Engineer: The target is a cystatin domain-containing protein from Diphyllobothriidae, and the binder is a nanobody.

Target sequence: MPGGWRPLSQVEMNSETFREAVTASLEELGDESRGCCSYFLQKVLSGTQQTVAGVRYEWFMKVYPVLLSSNRGCAEVCNAASEETPTYSASAWVKPYADPKKVEVSVRQV

Starting design: EVQLVESGGGVVQPGRSLRLSCAASGFTFSDYIMHWVRQAPGKGLEWIGNIFVDGGTDYNPSLKSLVTISRDDSTNTLYLQMNSLRAEDTAIYYCARPSDDDNVWTTDPRALAYWGKGTLVTVSS

In silico complex, binder last:
């Protein structure tokens, strides 16, 4: 693995920097739903970090949607009818300062 | 043995504030993420929020404007400040702690290992 990536410990999973990364990914999911739902963390499953200028993360998490709208199609957009809590793959770069954003994030359901 | 004891519940008028306490014993309180959860009559568990070991907090977005969680590690006490209470805030309020092996960020009450007996808050005119 290039760049000295290492597994997240429990302490690192609870760090302020990692919390910023997870929060940004949940906000990104909400934005992608265009007002259909908010997203809430159930649990982080595993992850890795790389210390660079700031910290880079890659992780998997269980995240569930909560519908904000009964508009047609929102349940399908948010996958809100699923019995199993969906798993998402996410990556982030939490920079030491904002330029232009403090946290650059990517998240997708897997 | 892990013990969590909530207090401060009672009958309160709408629009008022209330502070709940949770006294912890039997473990190193300062090492654990601590949670508040509530259950309204006839409803499921609703996660309110948590407080991390560094003092950072995370809240249920629907409750964020109404609640503040704090901790005092010198007295092993967790607090929930609730403001502008409404009838729908009537519930049993619990404090909870994750297991040793899973002391990480979660918002799912079913993932929490240790619970207090709860304290009842009734918001009524």
């Amino acid at each position: 693995m290039p760049g000295g990536w290492r597994p997240l410990s429990q302490v690192e999973m609870n760090s302020e920097t990692f919390r910023e990364a997870v929060t940004a990914s949940l906000e990104e999911l909400g934005d992608e739903s265009r007002g259909c739902c908010s997203y809430f963390l159930q649990k982080v499953l595993s992850g890795t970090q790389q210390t660079v200028a700031g910290v880079r993360y890659e992780w998997f998490m269980k995240v569930y949607p909560v519908l904000l709208s009964s508009n047609r199609g929102c349940a399908e957009v948010c996958n809100a009818a699923s019995e199993e809590t969906p798993t998402y793959s996410a990556s982030a770069w939490v920079k030491p300062y904002a330029d232009p954003k403090k946290v650059e994030v990517s998240v997708r359901q897997v | 043995e892990v013990q969590l004891v909530e207090s401060g519940g009672g009958v309160v008028q709408p629009g008022r504030s209330l502070r709940l306490s949770c006294a912890a014993s039997g473990f190193t309180f300062s090492d654990y993420i601590m949670h508040w959860v509530r259950q309204a009559p006839g409803k499921g568990l609703e996660w309110i929020g948590n407080i991390f070991v560094d003092g950072g907090t995370d809240y249920n977005p629907s409750l964020k404007s109404l609640v503040t969680i704090s901790r005092d590690d010198s007295t092993n006490t967790l607090y929930l400040q609730m403001n502008s209470l409404r009838a729908e805030d009537t519930a049993i309020y619990y404090c909870a702690r994750p297991s040793d092996d899973d002391n990480v960020w979660t918002t799912d009450p079913r993932a929490l290992a240790y619970w207090g007996k709860g304290t009842l808050v009734t918001v009524s005119s």

How does the starting design sit?

Analyst: Mainly on its CDR3 loop, where W105 lies against the target's helical R19 and V22 and strand residue L41, while T106, T107 and D108 hydrogen-bond along that strand. In CDR2, F52 and D54 meet target R19. Numbering is sequential along each chain, with no antibody scheme. All structures and binding effects here are computed, not measured.

Engineer: What does F52W do in CDR2?

Analyst: It makes a much poorer predicted binder. F52 rests against target N14 and R19, whereas the tryptophan variant has no reliable placement. The larger ring may not fit there.

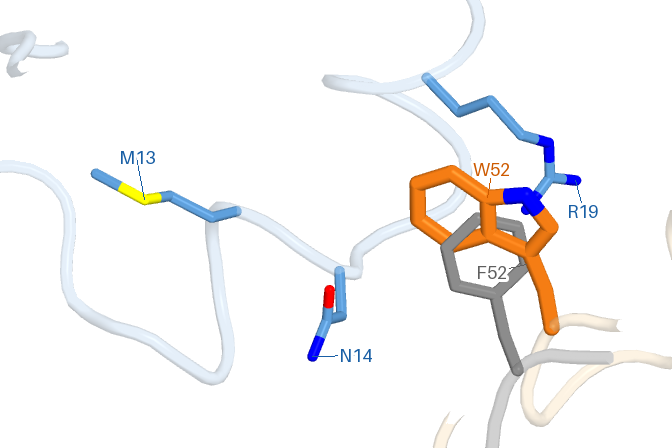
F52W beside target M13, N14 and R19, with the old side chain gray, the new one orange and target residues blue. In every panel, a dashed line is a polar contact in that particular model; the text counts only contacts that most of the models share.

Engineer: And D58L, in the same loop?

Analyst: That is a much better predicted binder, and becomes the best design so far. D58 has no consistent partner, but leucine packs against target R19, plausibly suiting the hydrocarbon stem of arginine. Binder W47 also gains contact with target F40, and W105 with target M13 and N14, although T107 stops packing against target L41.

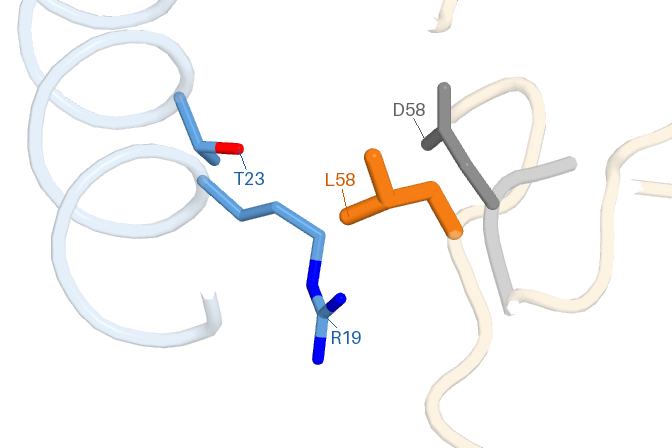
D58L with target R19 and T23.

Engineer: What about adding I33L in CDR1 and N103H in CDR3?

Analyst: The pair gives a better predicted binder, and both changes carry forward. I33 only grazes target N14, and L33 has no lasting contact. Histidine keeps position 103's backbone hydrogen bond to target N14 but drops the one to Q10. Binder F52 loses target N14, and D102 loses its salt bridge to target K43. These losses don't explain the gain, and neither change can be credited alone.

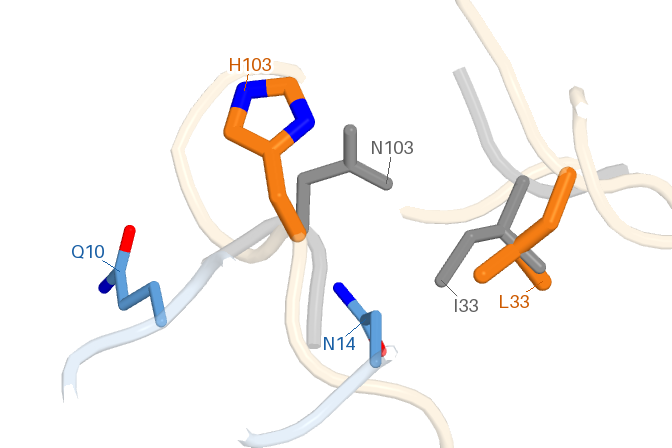
I33L and N103H with target Q10 and N14.

Engineer: How do W105G and T106W fare together in CDR3?

Analyst: The variant is a far poorer predicted binder, with no dependable pose. In the best design so far, W105 packs against target N14, R19, V22 and L41 and bonds to the M13 backbone, while T106 bonds to the backbone of target L41 and Q42. Glycine removes a large anchor, and tryptophan may crowd the strand; either could be responsible.

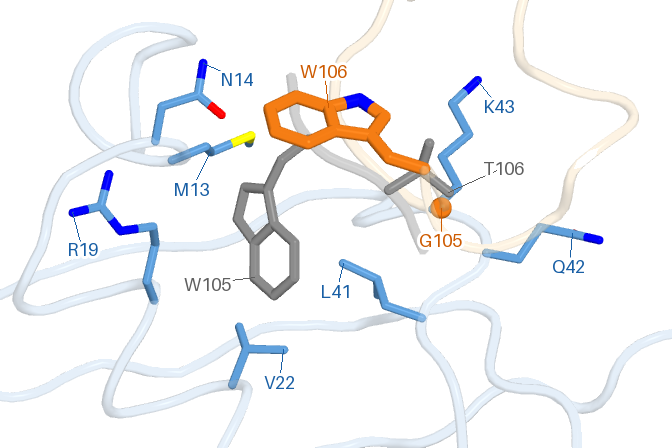
W105G and T106W laid onto the earlier design's pose, with target M13, N14, R19, V22, L41 and Q42.

Engineer: What happens with F52N?

Analyst: It is a much poorer predicted binder. Phenylalanine lies against target R19, and with asparagine the complex cannot be modelled with confidence. A small polar amide probably cannot replace a flat ring against arginine.

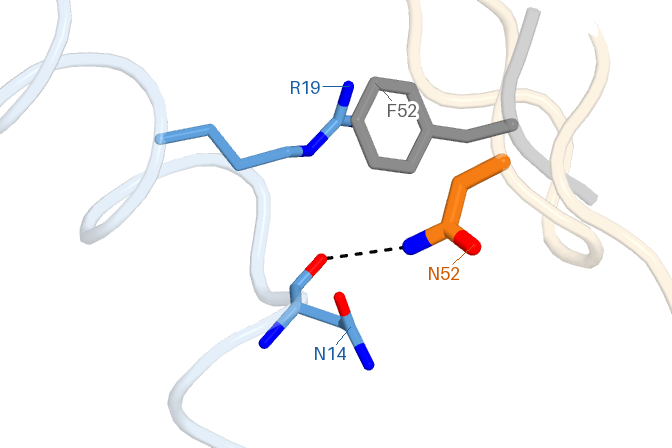
F52N with target N14 and R19.

Engineer: Further along CDR3, what about D108V with R110I?

Analyst: This step yields a poorer predicted binder. D108 hydrogen-bonds to target Q42 and pairs backbones with L41. Valine keeps the packing against target Q42 and Y64 and adds F40, but makes neither bond. R110 only brushes target Q42 and Y64, I110 has no steady partner, and binder T107 loses its backbone bond to Y64. The lost hydrogen bonds may be the cost, though the two changes aren't separated.

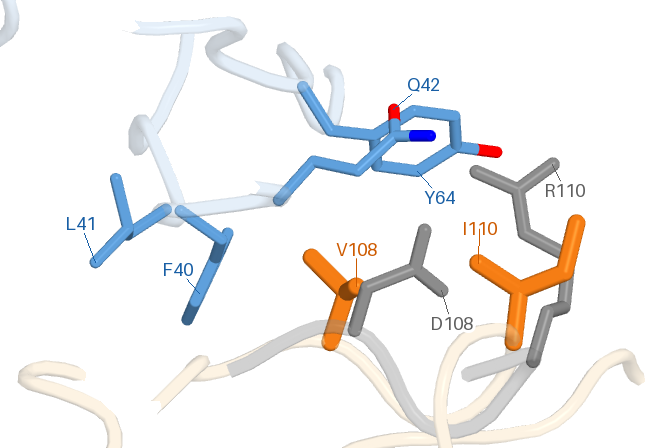
D108V and R110I with target F40, L41, Q42 and Y64.

Engineer: And D108I alone?

Analyst: A far poorer predicted binder results. Isoleucine still touches target Q42 and Y64, but the hydrogen bonds to Q42 and L41 disappear again. This suggests that nonpolar packing cannot replace aspartate's polar contacts here.

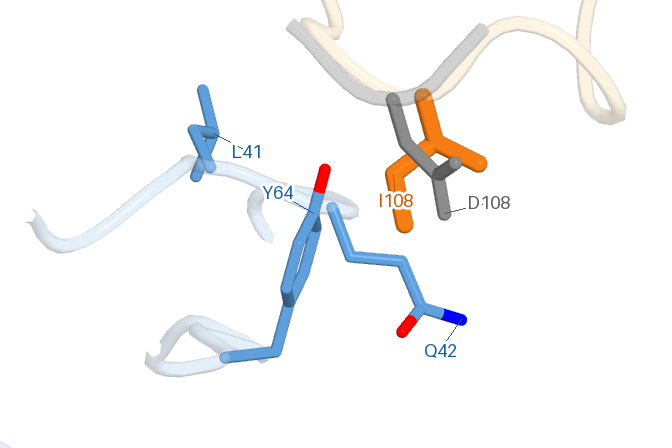
D108I with target L41, Q42 and Y64.

Engineer: What does F52S do?

Analyst: It gives a much poorer predicted binder, with no trustworthy placement. Serine is presumably too short to cover target R19 as the phenyl ring does.

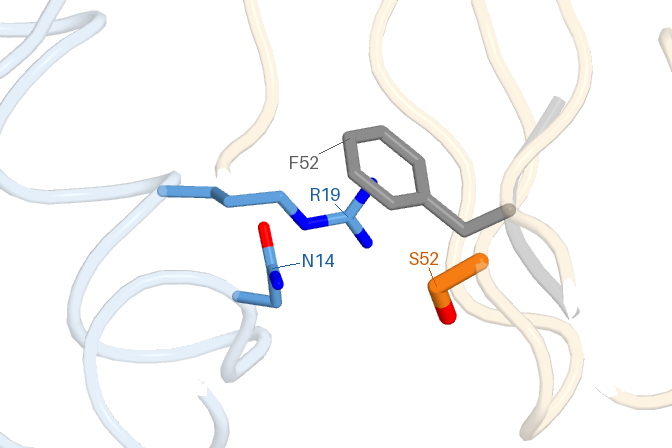
F52S with target N14 and R19.

Engineer: How about W105M with R110L?

Analyst: Together they make a far poorer predicted binder, and its pose is uncertain. Methionine is hydrophobic but lacks tryptophan's broad face and the ring NH that can bond to the target's M13 backbone. Since binder R110 hardly reaches the target, W105M is the likelier cause, though this step doesn't isolate it.

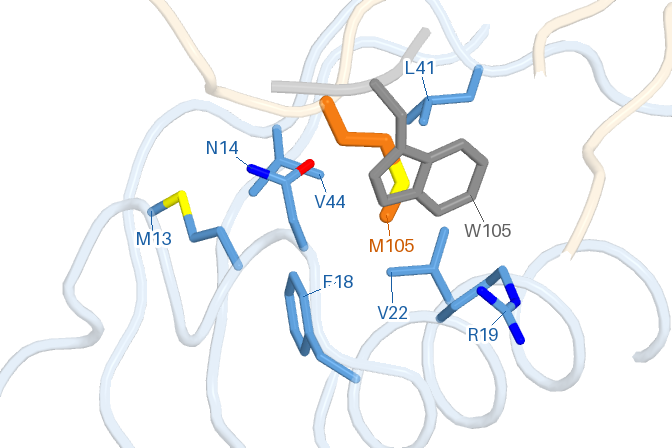
W105M with target M13, N14, F18, R19, V22, L41 and V44.

Engineer: What if H103N restores the asparagine, alongside T106L?

Analyst: That variant is a much poorer predicted binder. N103 regains its backbone bond to target Q10, and F52 regains target N14. However, L106 only skims target Q42, where threonine bonds to the L41 and Q42 backbone. Binder W105 also loses packing against target N14, and T107 loses target F40 and Y64. The missing hydroxyl may loosen the loop's grip on the strand, but H103N could contribute.

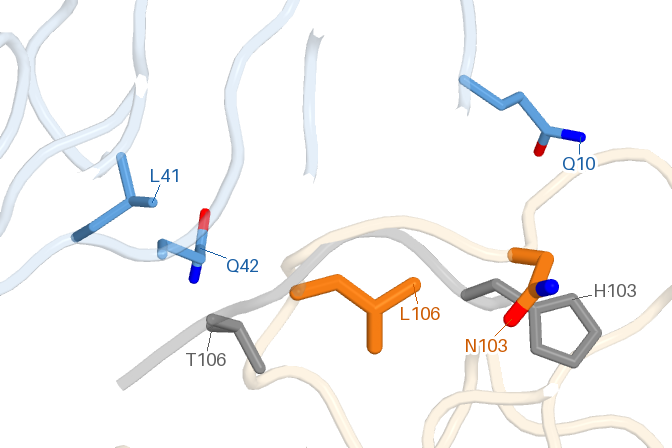
H103N and T106L with target Q10, L41 and Q42.

Engineer: And D54W in CDR2 with T106S?

Analyst: This is a far poorer predicted binder that settles into no reliable pose. Tryptophan cannot form D54's salt bridge with target R19, and it adds bulk. Serine keeps a hydroxyl for the target strand but lacks the methyl group that may orient it. Their shares of the loss are unknown.

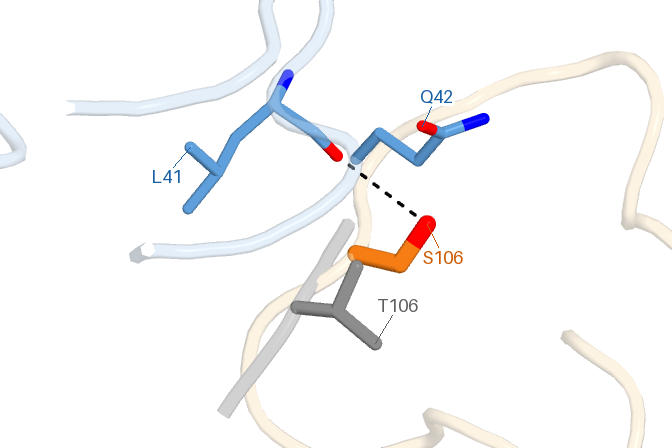
T106S with target L41 and Q42.

Engineer: What does W105T do by itself?

Analyst: It produces a much poorer predicted binder, without a credible pose. Threonine probably cannot span from the target's helical R19 and V22 to strand residue L41, as tryptophan does.

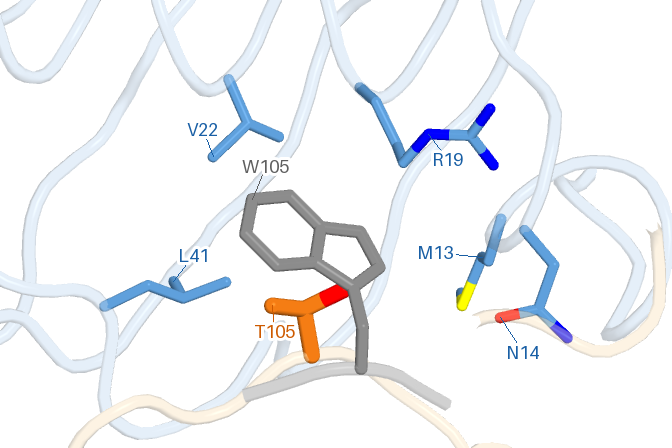
W105T with target M13, N14, R19, V22 and L41.

Engineer: And W105I?

Analyst: It too is a far poorer predicted binder, with its placement unresolved. Isoleucine offers less surface and no side-chain donor for target M13. Hydrophobic character alone seems insufficient at this site.

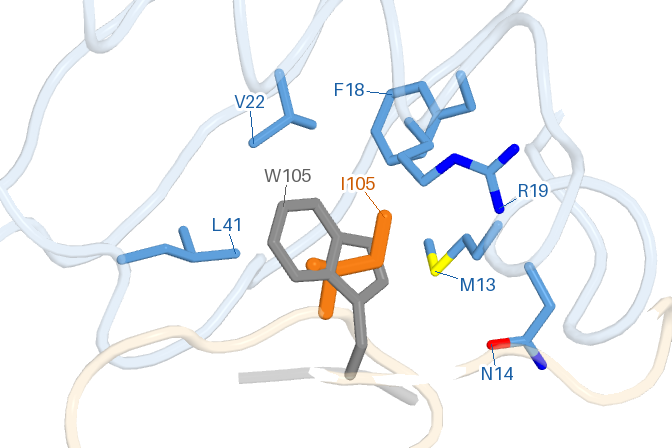
W105I with target M13, N14, F18, R19, V22 and L41.

Engineer: How does T107Q fare in CDR3?

Analyst: It is a better predicted binder and becomes the best design so far. Like threonine, glutamine packs against target F40, bonds to the L41 backbone through both side chain and backbone, and makes a backbone bond to Y64. It also packs against L41. The longer side chain apparently adds contact while preserving the polar bonding.

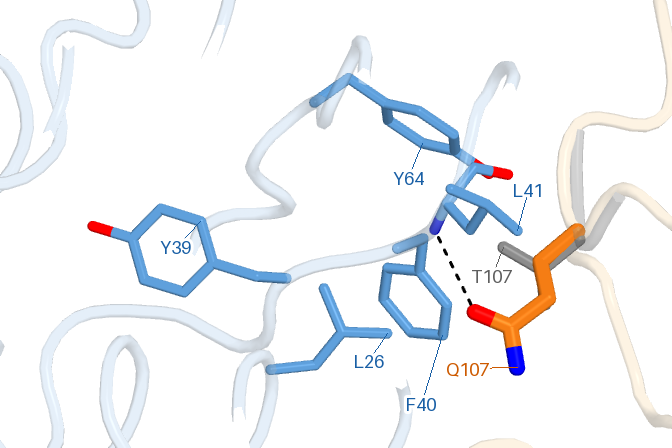
T107Q with target L26, Y39, F40, L41 and Y64.

Engineer: With Q107 in place, what about F52D?

Analyst: The result is a poorer predicted binder. D52 trades ring packing for a salt bridge with target R19, while binder D54 loses its own, so the bridge merely moves. D108 gains a backbone bond to target L41, but H103 and V104 lose packing against target Q10 and V44, respectively. Charge seems an inadequate substitute for the ring.

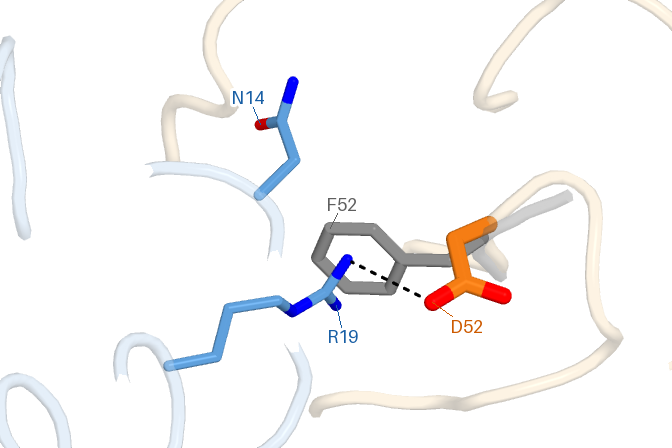
F52D with target N14 and R19.

Engineer: What do Q107V and P109I do in CDR3?

Analyst: They make a much poorer predicted binder, which cannot be confidently placed. Valine cannot supply glutamine's side-chain bond to the target's L41 backbone. P109 scarcely meets target Y64, but its rigid ring may shape the loop. Either loss could matter.

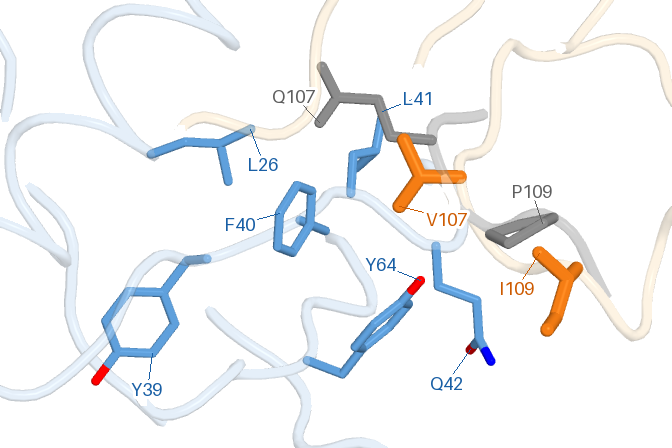
Q107V and P109I with target L26, Y39, F40, L41, Q42 and Y64.

Engineer: What about reversing a charge with D54R?

Analyst: Predicted binding is about unchanged, and the best design so far keeps D54. The salt bridge to target R19 goes, and R54 finds no regular partner. That bridge therefore looks dispensable, which hints that the earlier D54W and T106S pair suffers from tryptophan's bulk or from the serine.

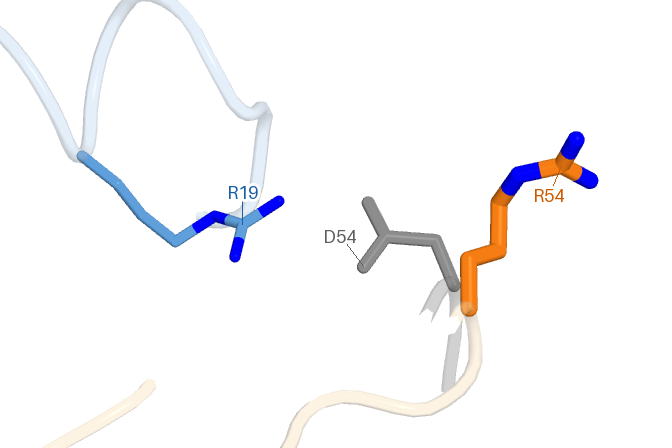
D54R with target R19.

Engineer: And F52S, now on the design carrying Q107?

Analyst: It is a poorer predicted binder, though the drop is smaller than for the same change earlier. Serine makes only glancing contact with target R19, while binder D108 gains a backbone bond to target L41. Q107 may help hold the pose when the ring is missing.

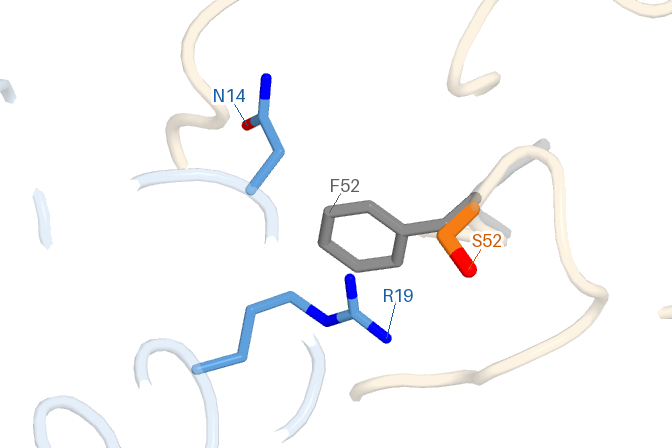
F52S with target N14 and R19.

Engineer: Which design comes out best overall?

Analyst: The one carrying I33L, D58L, N103H and T107Q. It is a far better predicted binder than the start, with a confidently modelled interface.

Final design: EVQLVESGGGVVQPGRSLRLSCAASGFTFSDYLMHWVRQAPGKGLEWIGNIFVDGGTLYNPSLKSLVTISRDDSTNTLYLQMNSLRAEDTAIYYCARPSDDDHVWTQDPRALAYWGKGTLVTVSS

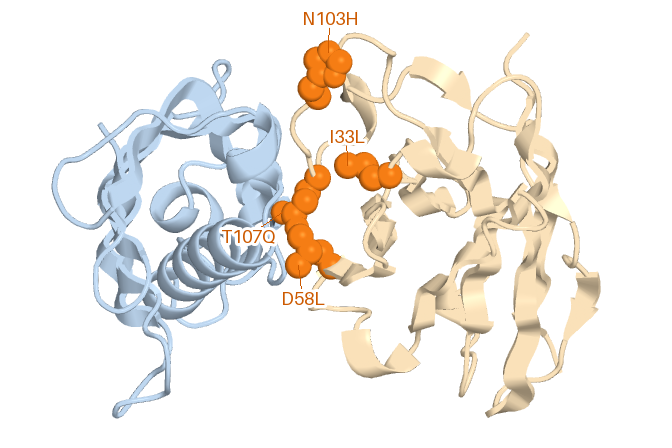
The whole final complex, with the target pale blue, the binder pale orange and side chains that differ from the start as orange spheres.

Engineer: So what does this target want from a binder?

Analyst: The predictions favor a CDR3 that places W105 between the target's helix and strand, then hydrogen-bonds along target L41 and Q42. That means threonine at 106, glutamine at 107 and aspartate at 108, although 106 is only ever changed alongside another position. Binder H103 and V104 cover target Q10, and framework W47, N60 and P61 surround target F40. H103 and L33 are supported only as a pair.

Around target R19, the predictions favor packing from phenylalanine at 52 and leucine at 58, while the charge at 54 matters little. They disfavor a larger ring or a small polar residue at 52, smaller side chains at 105, and nonpolar replacements for the hydrogen-bonding residues at 106 to 108.